# A nanobody meets an endonuclease, one mutant at a time

Our target was an endonuclease from the Terrabacteria group, or possibly one domain of it.

Target sequence: MTPWERKLWYEYLRFRPEHFRRQKPIGEYIADFSSEQAKLIIELDGGGHYSEQQRSADELRTGELEKEGFTVLRFSNYDVDCNFEGVCRAIESAIA

Starting nanobody, numbered sequentially along the chain: EVQLVESGGGLVQAGGSLRLSCVASGITISNDRMAWYRQPPGNERDWVATIGPSRTFYADSVKGRFTVSRDNAKNTLYLQMNSLEPEDTATYYCWDNNNFIWGQGTLVTVSS

Backbone model:
């Protein structure tokens, strides 16, 4: 796990009653974090999606996960570092 | 201040059409990954449609009936909903993944 994944897990997600899991296979993909109870996937990325090819691949991945019935929230490592409360609020809003 | 504000919801009979709007302020949404979700009364929030910089995706239940689009000049995301069915009744939410902001929702009620 990256430092940002560790922060989100140990400071927030592991305490959630929706039973989040780490590195769970969903279809053809491995989700960074997921909750079956909340039908929620949370993905962290490096925030450096500068190429059209990388952006297109991320769109396809997200679309495929959504088709599996999940709400998909994607955050950058910068969001976790510099707006952690905003990340937590977005997650709470998606669960409610 | 950054906001997403949905509008266009209301009461409509089955078979009818509505167009939902999501107006963004404080940000420019032209290249953002945006999505529509809906929450039926007493149920979990369900994914409806996603629009990215180059692609769109739709839930099977709405494919062919709903169209997601955006108007960059008006900084607005749209959801055109045709052939509405009672099971489409829900509060519809707009999501901006790049800014991780939800709108407050707009209620759509489809009567038989």
């Amino acid at each position: 796990m990256t430092p940002w994944e560790r922060k989100l897990w140990y400071e927030y997600l592991r305490f959630r009653p929706e039973h989040f899991r780490r590195q769970k296979p969903i279809g053809e993909y491995i989700a960074d974090f997921s909750s079956e109870q909340a039908k929620l996937i949370i993905e962290l990325d490096g925030g450096g999606h500068y190429s059209e090819q990388q952006r297109s691949a991320d769109e396809l991945r997200t679309g495929e996960l959504e088709k599996e019935g999940f709400t998909v929230l994607r955050f950058s490592n910068y969001d976790v570092d510099c707006n952690f409360e905003g990340v937590c609020r977005a997650i709470e809003s998606a669960i409610a | 201040e950054v906001q997403l504000v949905e509008s266009g919801g209301g009461l409509v009979q089955a078979g009818g059409s509505l167009r939902l709007s999501c107006v963004a302020s404080g940000i420019t949404i032209s290249n953002d990954r945006m999505a529509w979700y809906r929450q039926p009364p007493g149920n979990e929030r369900d994914w409806v449609a996603t629009i990215g910089p180059s692609r769109t995706f739709y839930a099977d239940s709405v494919k062919g009936r709903f169209t997601v689009s955006r108007d960059n000049a008006k900084n607005t995301l749209y959801l055109q909903m045709n052939s509405l069915e009672p099971e489409d009744t829900a509060t519809y939410y707009c999501w901006d993944n790049n800014n991780f902001i939800w709108g407050q929702g707009t209620l759509v009620t489809v009567s038989s």

Every structure and outcome here was predicted by a structural model, and none was measured.

## 1. F100A

We began in the binder's CDR3, where F100 rested against target F75 and D79, and F100A cut its ring back to a methyl group. Given this replacement, the model expected diminished binding.

It could not place the mutant reliably, perhaps because the ring had been helping to anchor the loop. We kept the starting design.

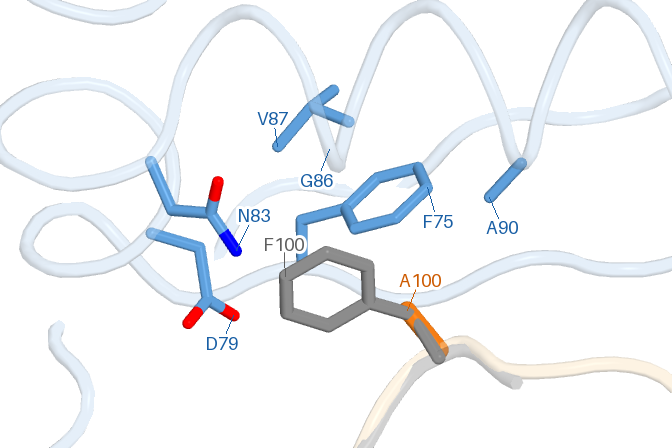
F100A laid onto the earlier pose near target F75, D79 and A90, with the old side chain gray, the new one orange and target residues blue. The close-ups each come from a single predicted structure, whose polar contacts are dashed; the discussion ignores those that don't recur across predictions.

## 2. R55F, N97G and F100Y

In CDR2, binder R55 hydrogen-bonded to target S56 and the E59 backbone, and touched L60. In CDR3, N97 lay against target R74 and bonded to its backbone, while F100 met F75 and D79. For the R55F, N97G and F100Y mutant, the predicted strength of binding shrank.

No clear pose emerged. Neither phenylalanine nor glycine has a side chain that can hydrogen-bond, which may have mattered, but the three replacements could not be judged separately.

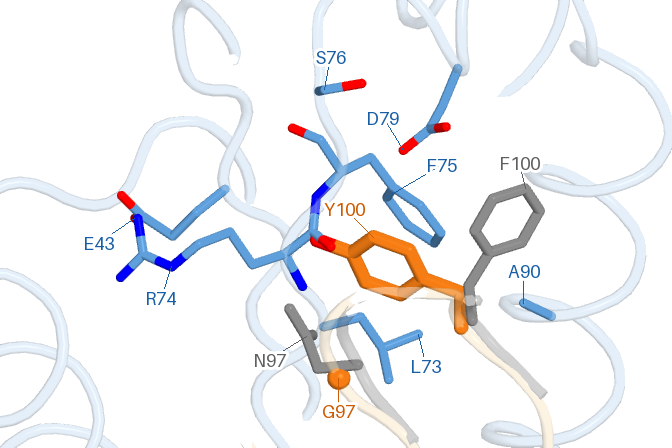
F100Y and N97G laid onto the earlier pose, near target L73, R74, F75 and D79.

## 3. R55Y, F57Y and F100S

Next, tyrosines replaced binder R55, the partner of target S56, E59 and L60, and F57, which lay across target E59, L60 and G63. Serine replaced the F100 ring beside target F75 and D79. The computed outcome, compared with the running best, was a loss.

The binder's placement was uncertain. Giving up both a positive charge near a glutamate and a hydrophobic contact was one plausible cause.

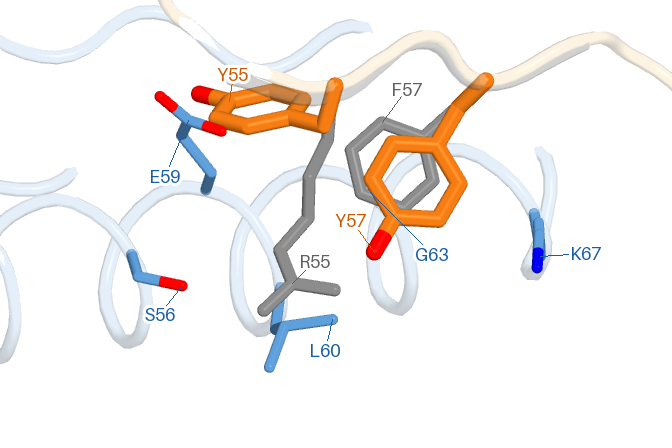
F57Y and R55Y laid onto the earlier pose, beside target S56, E59, L60 and G63.

## 4. T50S, R55Y and F57L

This mutant stayed within CDR2. Binder T50 touched and hydrogen-bonded to target E66, while R55 and F57 shared target E59 and L60. T50S, R55Y and F57L were worth a look, because together they impaired predicted binding.

Again the model settled on no arrangement. Serine and leucine offered less packing surface, and tyrosine lacked arginine's charge, so the grip on the target helix may have loosened.

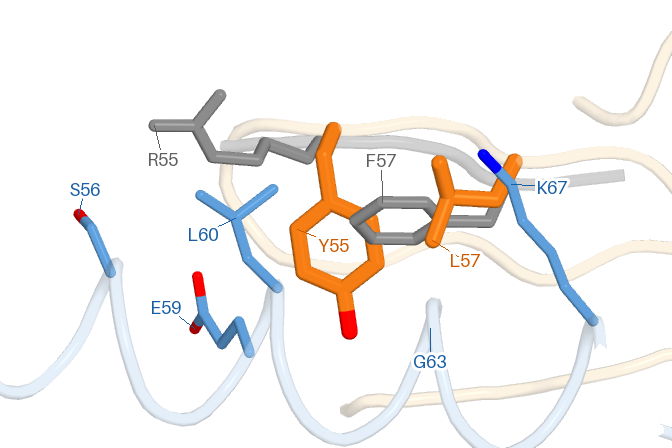
F57L and R55Y beside target S56, E59, L60 and G63.

## 5. P53D

Binder P53, in CDR2, sat against target E59, and P53D exchanged its rigid ring for an acidic side chain. Given this replacement, the model expected improved binding.

D53 formed a salt bridge with the target's R55, and its backbone hydrogen-bonded to E59. Charge pairing probably helped, as may the backbone NH, which proline lacks.

The whole pose shifted, too. Binder Y37 traded packing on target T71 for a hydrogen bond, and R45 bonded to the backbone of target A96. The binder's own R55 gained a bond to the backbone of target S56 and lost its backbone bond with E59, while R33 let go of target V72. This mutant became the running best.

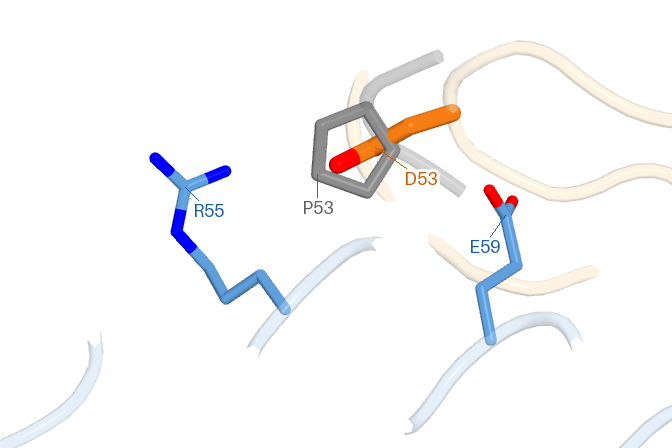
P53D with target R55 and E59.

## 6. N31S, S54Y and F100A

In the new pose, binder F100 nestled against target L73, F75 and A90, with a backbone hydrogen bond to S93. S54 in CDR2 bonded to target E59 through both backbone and side chain, and N31 in CDR1 had no lasting contact. For the N31S, S54Y and F100A mutant, predicted binding strength shrank sharply.

There was no dependable pose to inspect, and this mutant alone could not tell us which replacement was responsible.

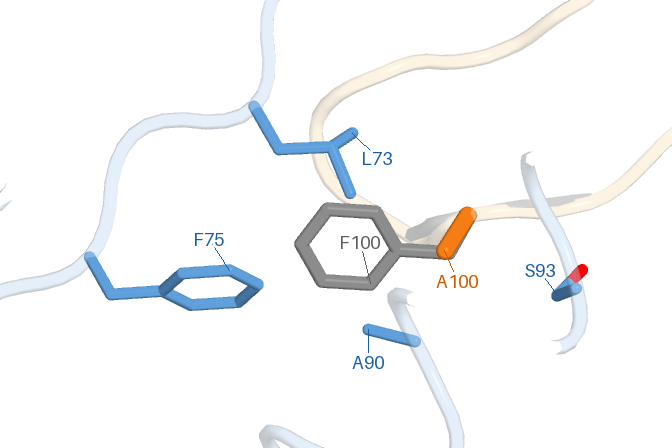
F100A laid onto the earlier pose, facing target L73, F75, A90 and S93.

## 7. F100A

Here F100A was the only change to the running best, removing the ring that met target L73, F75 and A90. The computed outcome was a large loss.

The model could not seat the binder with confidence. In this background, alanine apparently left too much of that hydrophobic patch uncovered, with nothing to compensate.

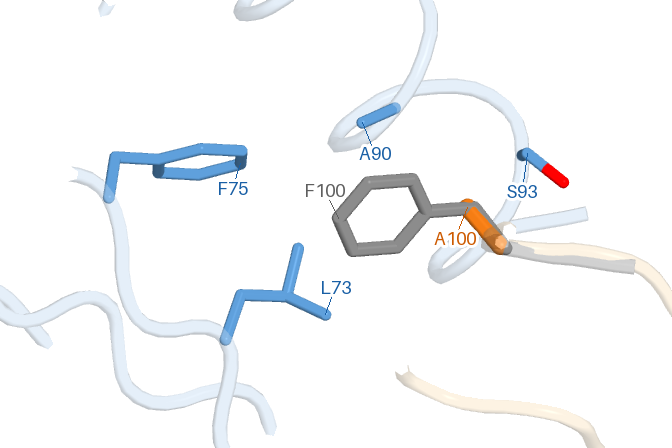
The single replacement F100A laid onto the earlier pose, near target L73, F75, A90 and S93.

## 8. G52H, F57Q and F100V

Binder G52, in CDR2, only grazed target E59. F57 covered target E59, L60 and G63, and F100 covered L73, F75 and A90. G52H, F57Q and F100V together severely impaired binding in the model.

The pose was unresolved. Two aromatic contacts had changed and a glycine had gained bulk, and any of these might have contributed.

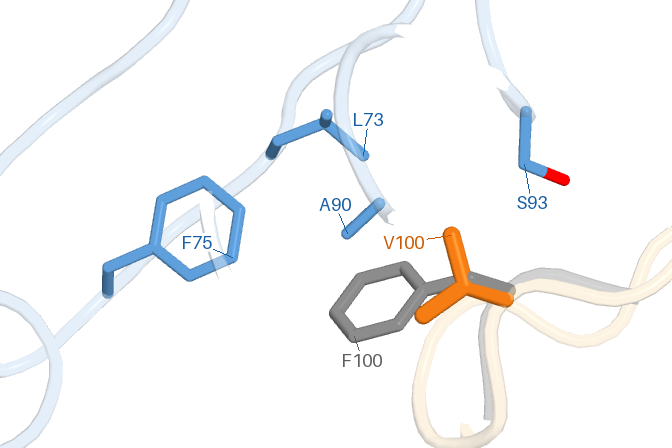
F100V laid onto the earlier pose, beside target L73, F75, A90 and S93.

## 9. S54G

S54G removed the binder hydroxyl that, along with the backbone, hydrogen-bonded to target E59. Given this replacement, the model expected greatly diminished binding.

No convincing complex formed. Glycine offered no side-chain contact in exchange, and it may also have made CDR2 too flexible.

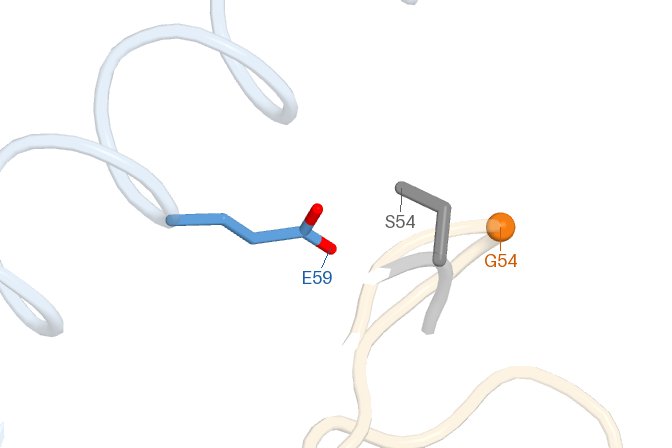
S54G next to target E59.

## 10. R33K, F57L and F100R

Binder R33, in CDR1, leaned on target T62 and made a salt bridge with E66. F57 lay over target E59, L60 and G63, and F100 over L73, F75 and A90. For the R33K, F57L and F100R mutant, computed binding strength fell steeply.

The model was unsure where the binder belonged. Lysine kept the charge but had less reach, leucine lacked a flat ring, and arginine brought charge to a hydrophobic patch, so we had several suspects.

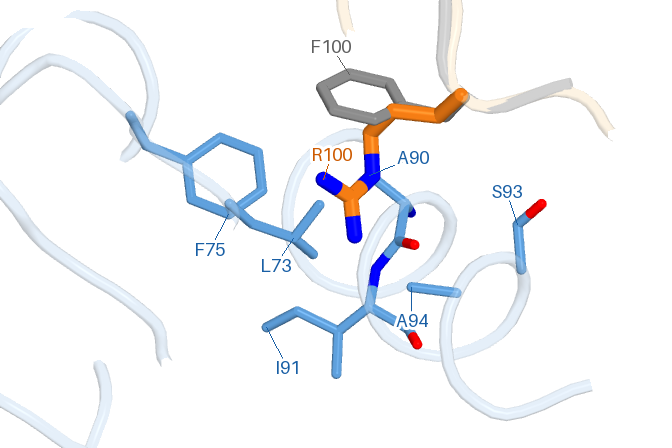
F100R laid onto the earlier pose, near target L73, F75, A90 and S93.

## 11. N31S

N31S, now on its own, shortened a CDR1 residue that had no persistent contact with the target. Against the running best, the predicted outcome was a large loss.

The pose became unreliable, and the contacts did not explain why. This replacement, like F100A, could by itself have accounted for the sixth mutant's result.

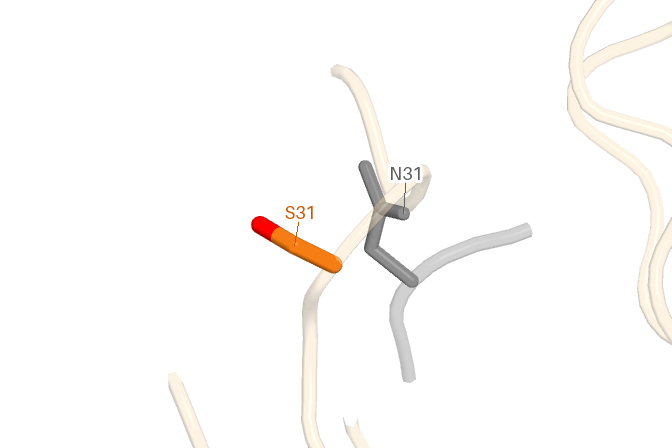
N31S, with no target residue close enough to be drawn.

## 12. G52Y

G52Y put a large aromatic side chain where the binder's glycine just brushed target E59. It deserved a look, because it strongly impaired predicted binding.

The model found no trustworthy fit. Perhaps there was no room for a side chain, or the loop needed backbone angles that glycine adopts most easily.

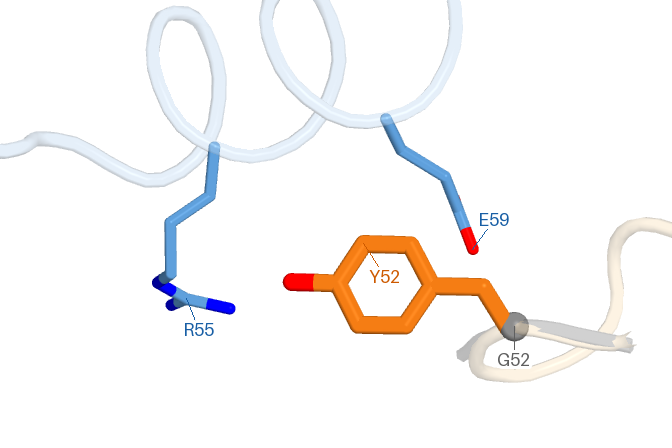
G52Y laid onto the earlier pose, near target R55 and E59.

## 13. Y58M

At the edge of CDR2, binder Y58 made only glancing contact with target K67. Given Y58M, the model expected much weaker binding.

The placement was doubtful, and so slight a contact hardly explained that. The ring may have been supporting the nanobody's own structure.

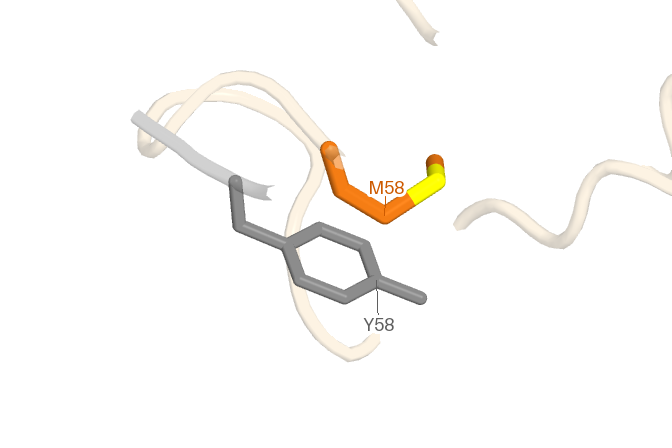
Y58M, with no target residue near enough to appear.

## 14. G52D

We returned to binder G52, at the fringe of target E59, with a smaller, acidic replacement. For the G52D mutant, the predicted strength of binding dropped a long way.

No pose stood out. Repulsion from E59 was possible, but since neutral tyrosine had also fared badly, a need for glycine's size or flexibility was the simpler inference.

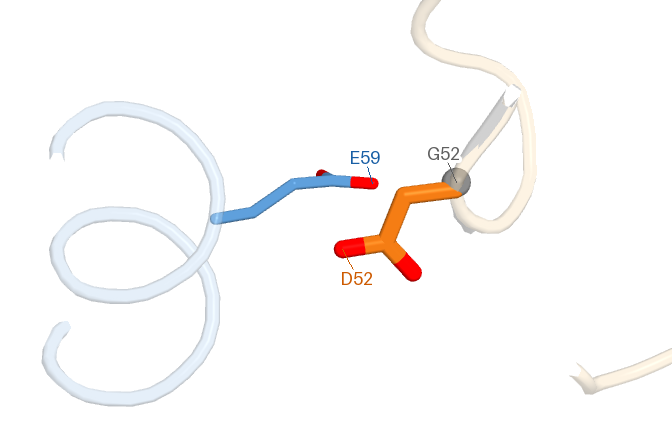
G52D laid onto the earlier pose, beside target E59.

## 15. R55K

In the running best, binder R55 hydrogen-bonded to the side chain and backbone of target S56, lay along E59 and L60, and formed a salt bridge with E59. R55K kept the positive charge. The computed outcome was a heavy loss.

The model could not position this mutant firmly. Charge alone seemed insufficient, perhaps because arginine's broad guanidinium group can serve several hydrogen-bond partners at once.

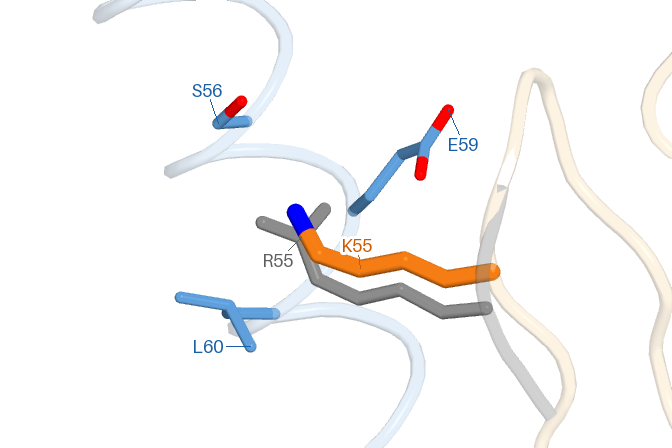
Binder R55K beside target S56, E59 and L60.

## 16. R33H, T50P and G52P

Binder R33 and T50 both held target E66, by a salt bridge and a hydrogen bond respectively, and G52 skimmed E59. R33H, T50P and G52P together badly impaired predicted binding.

The complex was left undefined. Both of those links to E66 were probably lost, and two prolines could have distorted CDR2, though we could not apportion the blame.

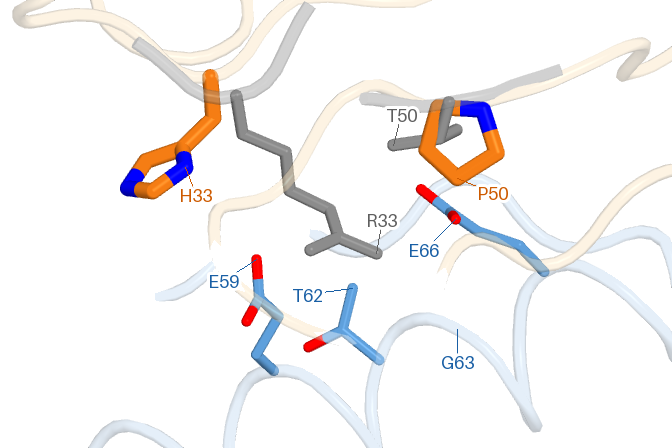
R33H and T50P laid onto the earlier pose, near target E59, T62, G63 and E66.

## 17. S30M, S54Y and F100A

Binder S30, in CDR1, had no regular contact with the target. S54 hydrogen-bonded to target E59, and F100 covered L73, F75 and A90. Given S30M, S54Y and F100A, the model expected greatly improved binding, and this mutant became the running best.

Y54 lay along target R55, S56 and E59, hydrogen-bonded to that arginine, and kept the backbone bond to E59. A100 still touched target A90 and kept its backbone bond to S93, while M30 made no steady contact. Binder R55 regained its backbone bond with E59 but no longer packed against it, and D53 now sat close to E59's like charge.

The tyrosine's broad contact with the helix may have offset the missing F100 ring, but no mutant isolated it. The sixth mutant had also carried S54Y and F100A, with N31S in place of S30M, and the contacts did not explain why those CDR1 differences mattered so much.

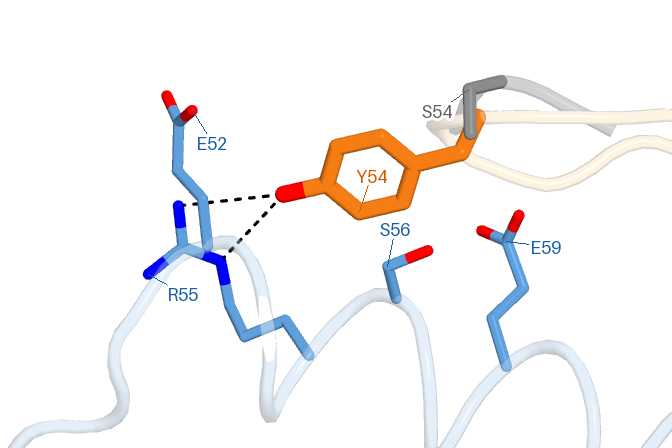
S54Y with target E52, R55, S56 and E59.

## What the predictions favored

The best design overall was the seventeenth mutant, carrying S30M, P53D, S54Y and F100A. Its predicted binding was far better than the starting design's, although confidence in its interface was only moderate.

Final sequence: EVQLVESGGGLVQAGGSLRLSCVASGITIMNDRMAWYRQPPGNERDWVATIGDYRTFYADSVKGRFTVSRDNAKNTLYLQMNSLEPEDTATYYCWDNNNAIWGQGTLVTVSS

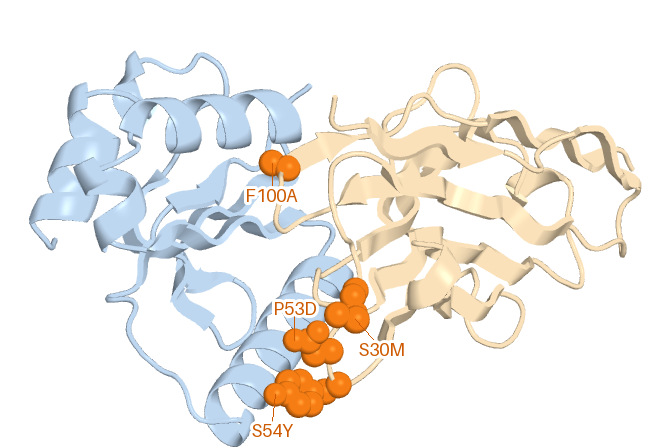
The final complex, with the target pale blue, the binder pale orange and the side chains that differ from the start as orange spheres.

Much of the modelled interface lay along the target helix bearing R55, S56, E59, L60 and E66. There the predictions favored arginine at binder position 55 to engage S56 and E59, and phenylalanine at 57 over L60 and G63. They favored aspartate over proline at 53, although its salt bridge was absent from the final contacts. Position 54 appeared to need a side chain that reached the helix, with tyrosine present in the best combination. Target E66 was met by binder R33's positive charge, T50's hydroxyl and W47's ring. Binder positions 33, 50 and 57 were changed only in combination, so their preferences remained less certain.

Elsewhere, binder Y37 and N97 hydrogen-bonded to the target strand at T71 and V72, and W95 packed between target T71 and A94. Binder R45 and W102 bonded to the backbone at the target's C-terminal end. Position 100 favored phenylalanine over alanine when changed alone, and alanine did well only alongside S30M and S54Y.

The predictions argued against adding a side chain at binder G52, removing the one at 54, or substituting lysine for binder R55. They also favored leaving N31 and Y58 alone, even though those residues had little or no contact with the target.